# Single Substitutions in a Minibinder Against McrC

The target is McrC, the 5-methylcytosine restriction system specificity protein of Streptosporangium amethystogenes, shown here as a sequence that may be one domain of it. In bacteria, McrC works with McrB to cut DNA that carries methylated cytosines.

Target sequence: MDDGTAVRVNGLLVEMWRVFEDFVTSALAEAFRPHGGRSELQDRRHHLDHGRRVLLKPDLVRYVLDSGGKEVPAAVVDSKYKISANSADLYQMLAYCTALGLDRGHLVYAEGSAEPYRHLVHGAAIGITQHAIDLTLPPARLPSTVERVAGSILRNDEGR

The binder is a 78-residue minibinder that begins as follows.

Starting design: MRIKIDDELSADVRIKGDKIEIIFYDKNGNELETQILNGAEALIIQSSSSIRREKYQSKIVKKIGKVVEEKIEEIERR

Co-folded model of the target and the binder:
């Protein structure tokens, strides 16, 4: 037992944070497919440190081929079943971007503005963009919302 | 609609207004928990079962997923 005070998620039996993560990663991977590359879901191949003691757990990493035919990271995406970013989300994404050699990373929330919001990280030349796949909208809007977010992510990694 | 998940757990999936209500019961019929989801939240439940192999979560979402989808379709016809 932890310290005796714990925030317990309502809906422990249907864990919506897991459901959301699974949905976002599979839906984005499908949306990326016509545009080439390969999406690795729950990518467990990367560590923060050279000693390989701090495992990174990004929800989705998109890989593309460079000019030499080598597969390289092009986008990193993490999903959060909540309304808005806190600083811990941003710190985690910064770590992912740094370890993967990316200057851009994407956080996808379950509620919020349709307009993406970008944080430019001081001193690191990294941009972190917040997106929403807004689950408060009618279910019929989900496919177009996914396509919009996927399109935004793809345009964002163009200048790499 | 009442769904048996395993010997220790069952669920009832209902339409409540424009939302989906899921009520979980233990083996003795006591209510354990109630979860209320809007249509989009409920719809994405089916997506989870295709990726994760977490036995407990996957079993729940597989058992309730078709019923939840049917209830969403019913709401959308109203």
């Amino acid at each position: 037992m932890d310290d005796g005070t714990a925030v317990r998620v309502n809906g422990l039996l249907v864990e919506m944070w897991r459901v959301f993560e699974d949905f976002v990663t599979s839906a984005l991977a499908e949306a990326f497919r016509p545009h080439g590359g390969r999406s690795e879901l729950q990518d467990r191949r990367h560590h923060l440190d050279h000693g390989r003691r701090v495992l990174l757990k990004p929800d989705l990493v998109r890989y593309v081929l460079d000019s030499g035919g080598k597969e390289v990271p092009a986008a990193v995406v993490d999903s959060k079943y909540k309304i808005s970013a806190n600083s811990a989300d941003l710190y985690q994404m910064l770590a992912y971007c740094t370890a993967l050699g990316l200057d851009r990373g994407h956080l996808v929330y379950a509620e919020g503005s349709a307009e993406p919001y970008r944080h430019l990280v001081h001193g690191a030349a990294i941009g972190i963009t917040q997106h929403a796949i807004d689950l408060t909208l009618p279910p019929a809007r989900l496919p177009s919302t996914v396509e919009r977010v996927a399109g935004s992510i793809l345009r964002n990694d163009e200048g790499r | 609609m009442r769904i048996k998940i395993d010997d220790e757990l069952s669920a009832d999936v209902r339409i409540k207004g424009d939302k989906i209500e899921i009520i979980f019961y233990d083996k003795n019929g006591n209510e354990l928990e109630t979860q209320i989801l809007n249509g989009a939240e409920a719809l994405i439940i089916q997506s989870s079962s295709s990726i994760r192999r977490e036995k407990y979560q996957s079993k729940i979402v597989k058992k309730i997923g078709k019923v939840v989808e049917e209830k969403i379709e019913e709401i959308e016809r109203r």

The starting design sits against a long target helix that runs from about Val7 to Asp22, and it also reaches a loop around the target's Leu135 and the short helix that follows. Strands of the binder, through Phe24, Glu33 and Gln35, cover the target's Gly11 to Val14. The binder's first helix, from Gly39 to Ser47, lies over the target's Met16, Val19 and Leu135. Further along, the binder's Ser48 and Arg52 meet the target's Asp22.

The structures are computed, not measured, and so is every verdict on binding, which reflects how a structure prediction model scores the modelled interface. Whether any of these proteins binds in reality is unknown. Each mutant is compared with the working design, meaning the best-ranked design up to that point.

## 1. Proline in place of Glu41

Glu41 lies in the binder's first helix. It rests against the target's Met16 and Leu135 and hydrogen-bonds to the target's Tyr81. The swap removes the acid and puts a rigid ring in the helix.

The mutant ranks far worse, and the working design stays as it is. The model no longer places the binder with confidence, so there are no new contacts to read. The likely reason is the loss of the carboxylate, perhaps made worse by proline's poor fit within a helix.

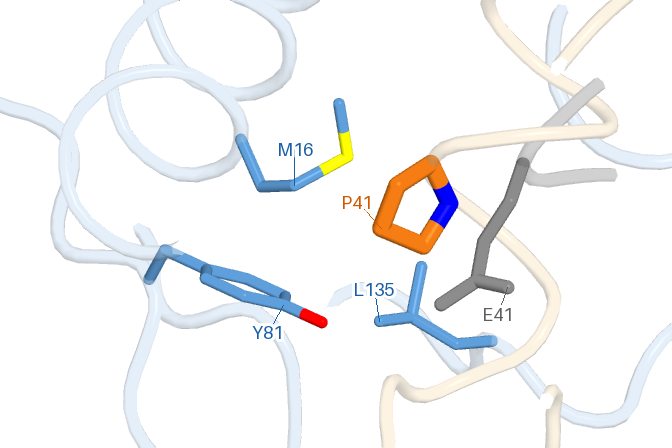
Close-up of proline (orange) in place of Glu41 (gray), with the target's Met16, Tyr81 and Leu135 in blue. These views use one predicted model apiece and draw its polar contacts as dashes; only those that persist from model to model count as bonds in the text.

## 2. Isoleucine in place of Glu54

Glu54 sits in a loop of the binder and has no steady contact with the target. The swap trades a charged side chain for a greasy one.

Computed binding is essentially unchanged, so the working design keeps Glu54. Isoleucine finds no steady partner either. The binder shifts as a whole: its Ile45 and Ile51 gain contact with the target's Val19, while Arg52 loses its salt bridge with the target's Asp22 and the side chains of Glu33 and Gln57 lose hydrogen bonds to the target's backbone. These gains and losses may roughly cancel.

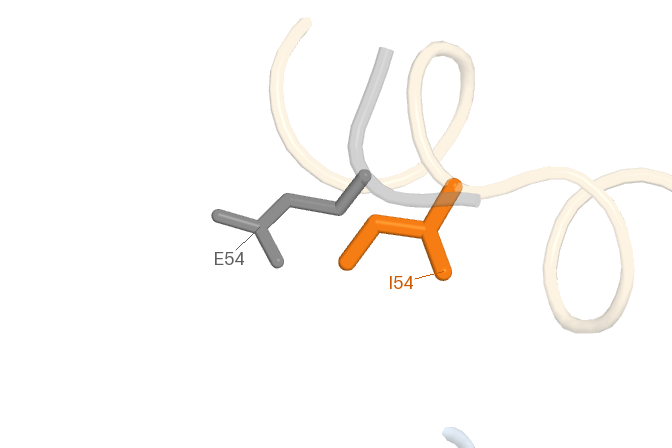
Close-up of isoleucine (orange) in place of Glu54 (gray), with no target residue close enough to be drawn.

## 3. Lysine in place of Glu76

Glu76 is near the end of the binder's long third helix, where it only grazes the target's Pro139. The swap reverses its charge.

By the model, this mutant is far less likely to bind, and Glu76 remains. No trustworthy placement survives. So slight a contact does not explain so large a drop; the reversed charge may be the cause, but the model does not show how.

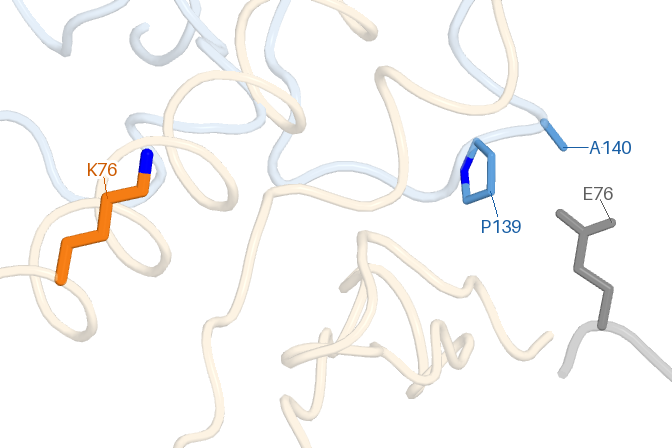
Close-up of lysine (orange) in place of Glu76 (gray), with the target's Pro139 and Ala140 in blue.

## 4. Tyrosine in place of Glu54

This swap returns to the loop position where glutamate has no steady contact. Tyrosine is larger, aromatic and uncharged, with a hydroxyl at its tip.

Predicted affinity is higher, and the working design now carries Tyr54. The new side chain lies against the target's Arg18 and hydrogen-bonds to it. An aromatic ring with a polar tip can plausibly use both features beside arginine.

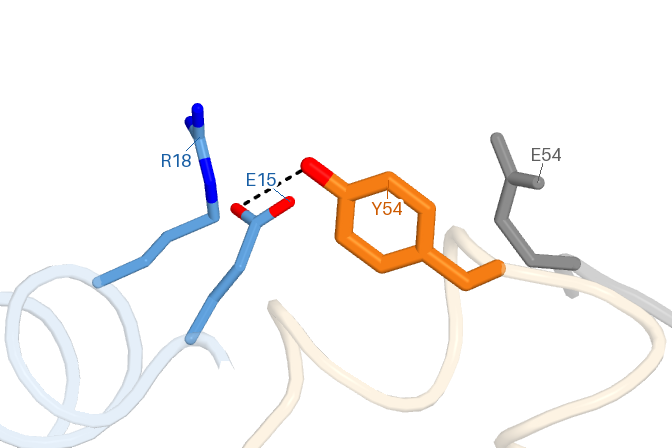
Close-up of tyrosine (orange) in place of Glu54 (gray), with the target's Glu15 and Arg18 in blue.

## 5. Alanine in place of Glu41

Here Glu41, still in contact with the target's Met16 and Leu135 and hydrogen-bonded to its Tyr81, is cut back to a methyl group. Unlike proline, alanine suits a helix well.

The swap is predicted to impair binding severely, and Glu41 stays. Again the binder has no reliable placement. Since alanine is at ease in a helix, the loss probably owes more to the missing acid than to backbone strain.

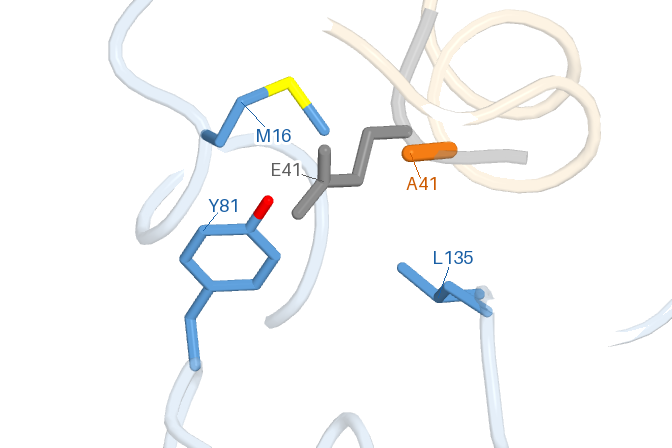
Close-up of alanine (orange) in place of Glu41 (gray), with the target's Met16, Tyr81 and Leu135 in blue.

## 6. Alanine in place of Gly39

Gly39 opens the binder's first helix and just brushes the target's Pro139. The swap adds a single methyl group.

The mutant ranks level with the working design, which therefore keeps Gly39. Ala39 does settle against the target's Pro139, and the pose shifts slightly in its favor elsewhere: Gln35 touches the target's Val14, Asn38 touches Leu135, and Ser50 hydrogen-bonds to Asp22. Why these additions bring no predicted gain is not evident from the contacts.

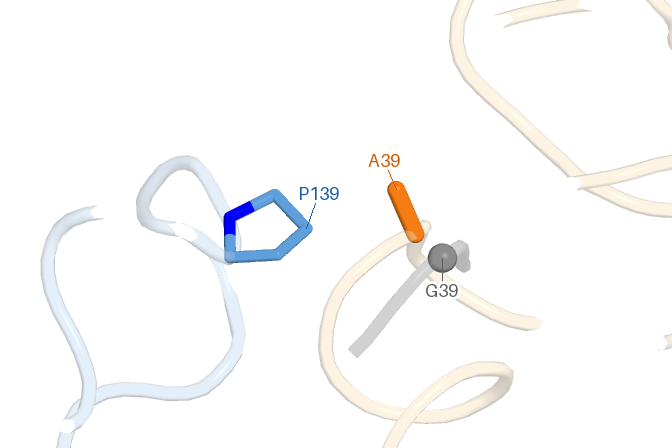
Close-up of alanine (orange) in place of Gly39 (gray), with the target's Pro139 in blue.

## 7. Leucine in place of Glu41

Leucine keeps much of the bulk of Glu41, which could still serve the target's Met16 and Leu135, but it cannot hydrogen-bond to the target's Tyr81.

Computed binding goes down sharply, and the working design is unaltered. The model finds no dependable pose. Greasy bulk does not seem to substitute for the acid beside the tyrosine.

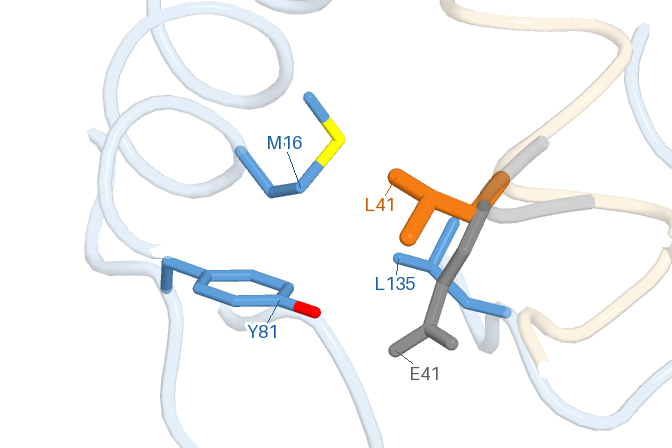
Close-up of leucine (orange) in place of Glu41 (gray), with the target's Met16, Tyr81 and Leu135 in blue.

## 8. Aspartate in place of Asn38

Asn38 lies in the loop just before the binder's first helix, and its side chain hydrogen-bonds to the backbone of the target's Leu135. Aspartate is almost the same size but carries a negative charge in place of the amide.

The mutant is much less likely to bind, by the model, so Asn38 is retained. Confidence in the placement is lost. With size nearly constant, the change from neutral amide to charged acid is the probable culprit.

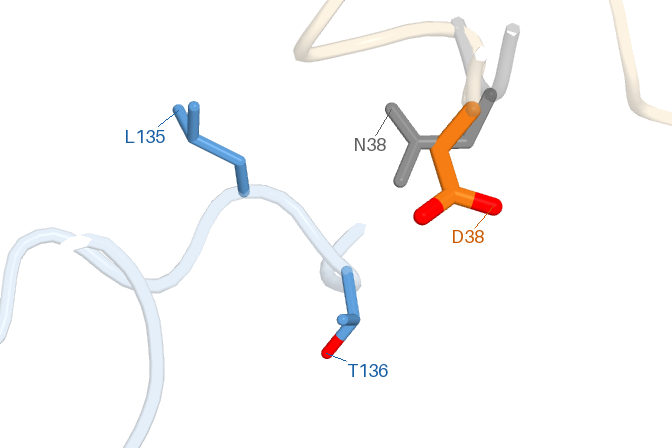
Close-up of aspartate (orange) in place of Asn38 (gray), with the target's Leu135 and Thr136 in blue.

## 9. Phenylalanine in place of Ile45

Ile45, in the binder's first helix, nestles against the target's Met16 and Val19. The swap brings in a larger, flat aromatic ring.

The mutant ranks worse, and isoleucine stays. Phe45 reaches the target's Val14 and Val19 but leaves Met16, and Asn38 loses its hydrogen bond to the backbone of the target's Leu135. The ring may simply be too bulky here, disturbing its neighbors.

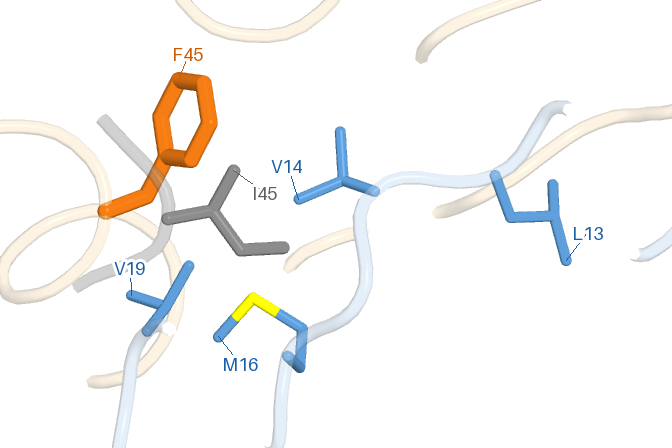
Close-up of phenylalanine (orange) in place of Ile45 (gray), with the target's Leu13, Val14, Met16 and Val19 in blue.

## 10. Glutamine in place of Ala40

Ala40 is a small residue in the binder's first helix, tucked against the target's Leu135 and Leu142. Glutamine is longer and polar.

Predicted affinity is far lower, and Ala40 remains in the working design. No pose can be trusted. A long polar side chain probably does not fit where a methyl group meets two leucines.

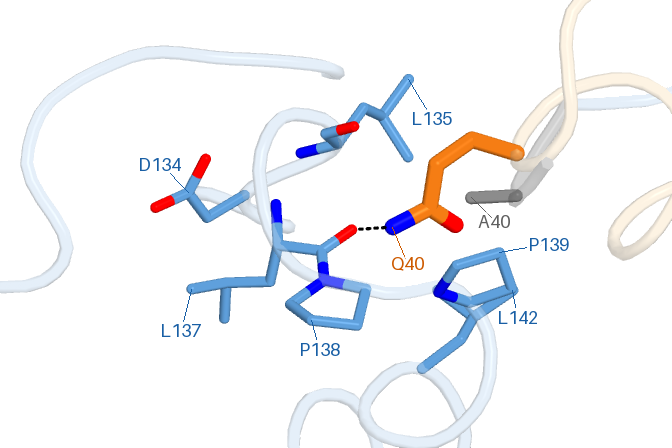
Close-up of glutamine (orange) in place of Ala40 (gray), with the target's Asp134, Leu135, Leu137, Pro138, Pro139 and Leu142 in blue.

## 11. Valine in place of Ile45

At the same position, in contact with the target's Met16 and Val19, this swap trims the side chain by one carbon and keeps it greasy.

Computed binding barely moves, and the working design keeps Ile45. Val45 holds on to the target's Met16 but drops Val19, while the pose shifts and Gln35 gains contact with the target's Val14. A slightly smaller greasy side chain appears to be tolerated.

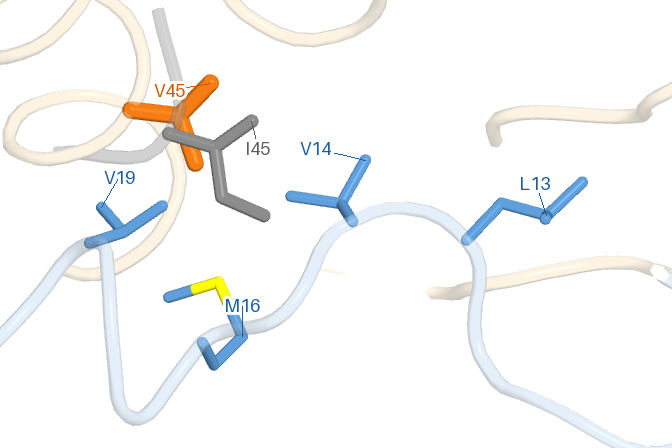
Close-up of valine (orange) in place of Ile45 (gray), with the target's Leu13, Val14, Met16 and Val19 in blue.

## 12. Aspartate in place of Glu41

Aspartate preserves the acid of Glu41 but is one carbon shorter. The contacts at stake are again the target's Met16 and Leu135 and the hydrogen bond to its Tyr81.

The swap is predicted to impair binding badly, and Glu41 stays. The binder once more lacks a confident placement. Charge alone seems insufficient; the shorter acid may not reach.

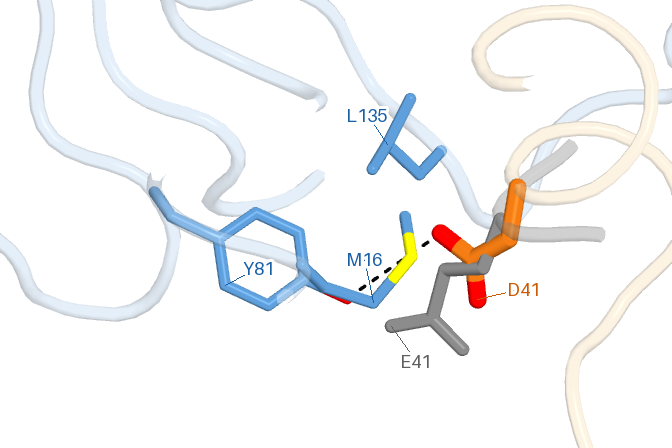
Close-up of aspartate (orange) in place of Glu41 (gray), with the target's Met16, Tyr81 and Leu135 in blue.

## 13. Tryptophan in place of Phe24

Phe24, on the binder's third strand, rests against the target's Leu13. Tryptophan is also aromatic, but larger.

This mutant is less likely to bind, by the model, and Phe24 is kept. Trp24 has no steady contact with the target, although Gln57 now touches the target's Val14. The extra size probably costs the fit against Leu13.

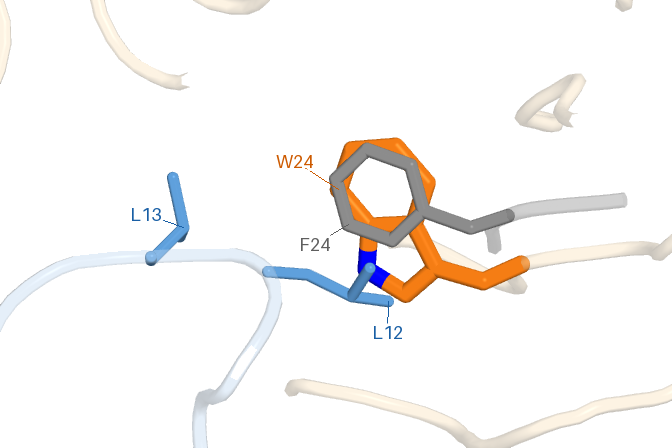
Close-up of tryptophan (orange) in place of Phe24 (gray), with the target's Leu12 and Leu13 in blue.

## 14. Asparagine in place of Tyr54

Tyr54 lies against the target's Arg18 and hydrogen-bonds to it. Asparagine is much smaller, polar and uncharged, so the swap gives up the aromatic ring.

The mutant ranks better, and the working design now has Asn54. Asn54 itself makes only a glancing contact with the target's Leu12. The pose shifts: Glu33 reaches the target's Val9, Ser50 hydrogen-bonds to Asp22, and Gln57 hydrogen-bonds to the backbone of Leu13, while Leu43 leaves Pro139. A smaller side chain may allow this resettling, though that is only a guess.

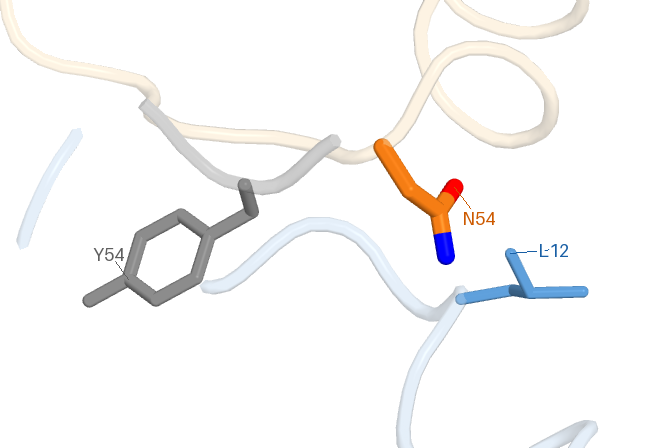
Close-up of asparagine (orange) in place of Tyr54 (gray), with the target's Leu12 in blue.

## 15. Isoleucine in place of Gln35

Gln35, on the binder's fourth strand, touches the target's Leu13 and Val14, and its side chain hydrogen-bonds to the backbone of Val14. Isoleucine is greasy and cannot make that bond.

Computed binding falls a long way, and Gln35 stays. Ile35 still meets the target's Leu13 but loses Val14. Also gone are the hydrogen bond from Ser50's backbone to the target's Asp22 and that from Gln57 to the backbone of Leu12. The lost polar group is the likely root of the drop.

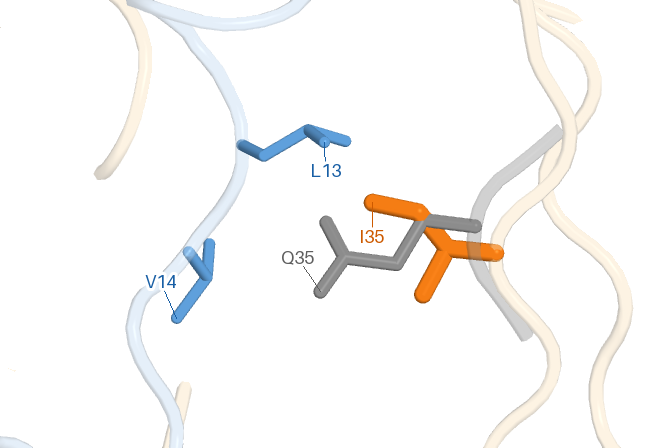
Close-up of isoleucine (orange) in place of Gln35 (gray), with the target's Leu13 and Val14 in blue.

## 16. Alanine in place of Gly39, beside Asn54

The swap of the sixth mutant is made again, now with Asn54 in the binder instead of Tyr54. Gly39 still only skims the target's Pro139.

This time the swap is predicted to improve binding, and the working design takes on Ala39. Both Ala39 and its neighbor Ala40 rest against the target's Pro139. In exchange, Glu33 loses the target's Val9, and Gln57 loses hydrogen bonds to the backbone of Leu12 and Leu13. The added methyl suits a greasy proline, but its value seems to depend on the rest of the binder.

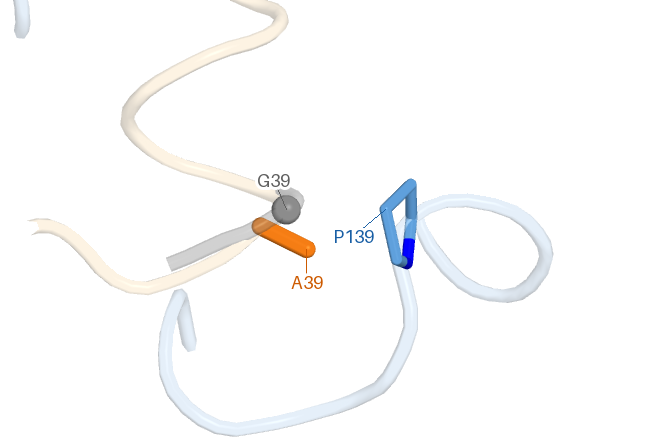
Close-up of alanine (orange) in place of Gly39 (gray), with the target's Pro139 in blue.

## 17. Phenylalanine in place of Ile51

Ile51, in the binder's short second helix, sits against the target's Val19. The swap exchanges it for a bulkier aromatic.

The mutant ranks worse, so Ile51 remains. Phe51 has no steady contact. Ser48 loses the target's Val19 and its hydrogen bond to Asp22, and Ser49 loses a backbone hydrogen bond to Asp22. Arg52 gains a salt bridge with the target's Glu21 but comes close to the like-charged Arg18. The larger ring probably upsets this serine-rich turn.

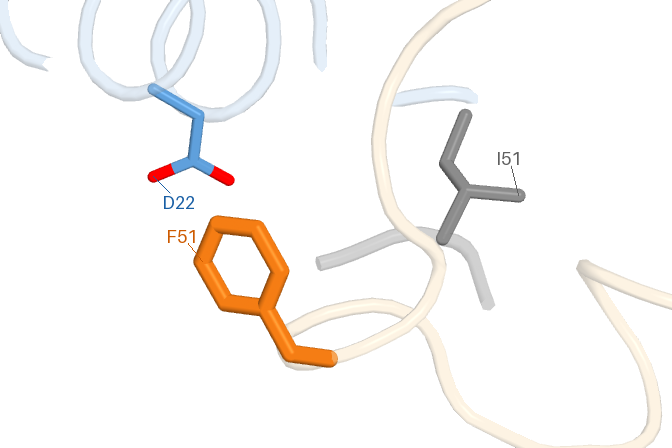
Close-up of phenylalanine (orange) in place of Ile51 (gray), with the target's Asp22 in blue.

## 18. Tryptophan in place of Glu33

Glu33, on the binder's fourth strand, makes light contact with the target's Val9, Asn10 and Gly11. Tryptophan replaces its charge with a large aromatic surface.

Predicted affinity is about equal, and the working design keeps Glu33. Trp33 rests against the target's Val9 and Leu12. The added greasy contact may do no more than offset what the acid provided.

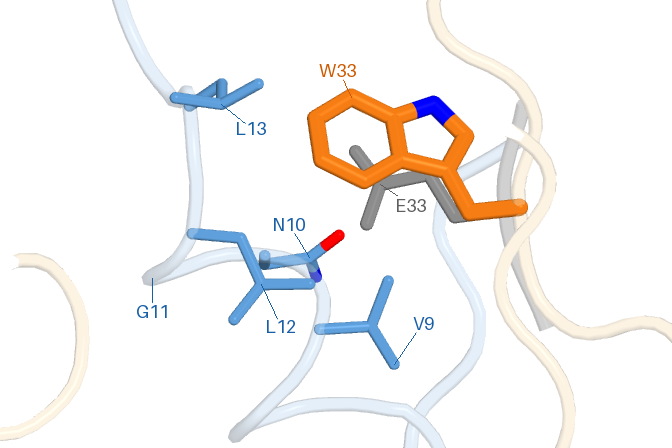
Close-up of tryptophan (orange) in place of Glu33 (gray), with the target's Val9, Asn10, Gly11, Leu12 and Leu13 in blue.

## The final design

The best-ranked design is the one from the sixteenth mutant, with Ala39 and Asn54 in place of the original Gly39 and Glu54. By the model it is far more likely to bind than the starting design.

Final design: MRIKIDDELSADVRIKGDKIEIIFYDKNGNELETQILNAAEALIIQSSSSIRRNKYQSKIVKKIGKVVEEKIEEIERR

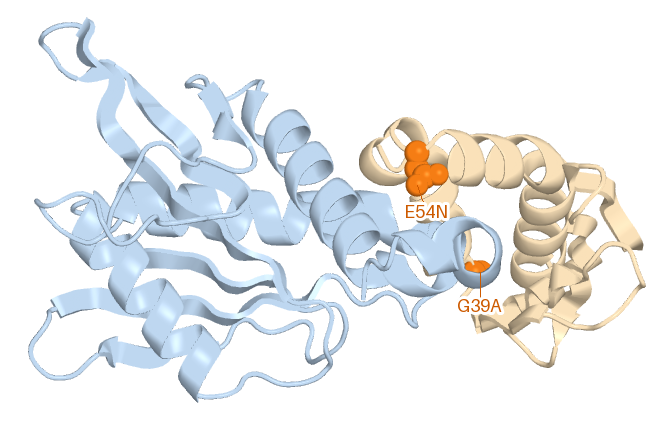
The whole final complex, with the target in pale blue, the binder in pale orange, and the side chains that differ from the start as orange spheres.

## What this target wants from a binder

The predictions favor a binder that pairs a greasy helix with a few exact polar contacts. The most demanding position is Glu41, beside the target's Tyr81, Met16 and Leu135: proline, alanine, leucine and aspartate all fail there by a wide margin, which points to a need for both the acid and its full length. Asn38 should stay a neutral amide facing the backbone of the target's Leu135, and Gln35 should keep its polar group for the backbone of Val14.

Around these, size matters. Ala40 is best kept small against the target's Leu135, Pro139 and Leu142, at least when the alternative is glutamine. Position 45 accepts isoleucine or valine over the target's Met16 and Val19 but not phenylalanine. Ile51 and Phe24 likewise fare worse when enlarged to phenylalanine and tryptophan respectively.

Other positions give softer lessons. At position 33, glutamate and tryptophan score alike. At position 54, isoleucine matches glutamate, tyrosine does better and asparagine better still, and direct contact does not account for that order. Ala39 helps beside Asn54 but not beside Tyr54, so a neutral swap may merit another look once its surroundings change. Lysine at position 76 is best avoided: in the final model, Glu76 touches the target's Pro139 and hydrogen-bonds to the backbone of Ala140, a contact that may explain part of its importance.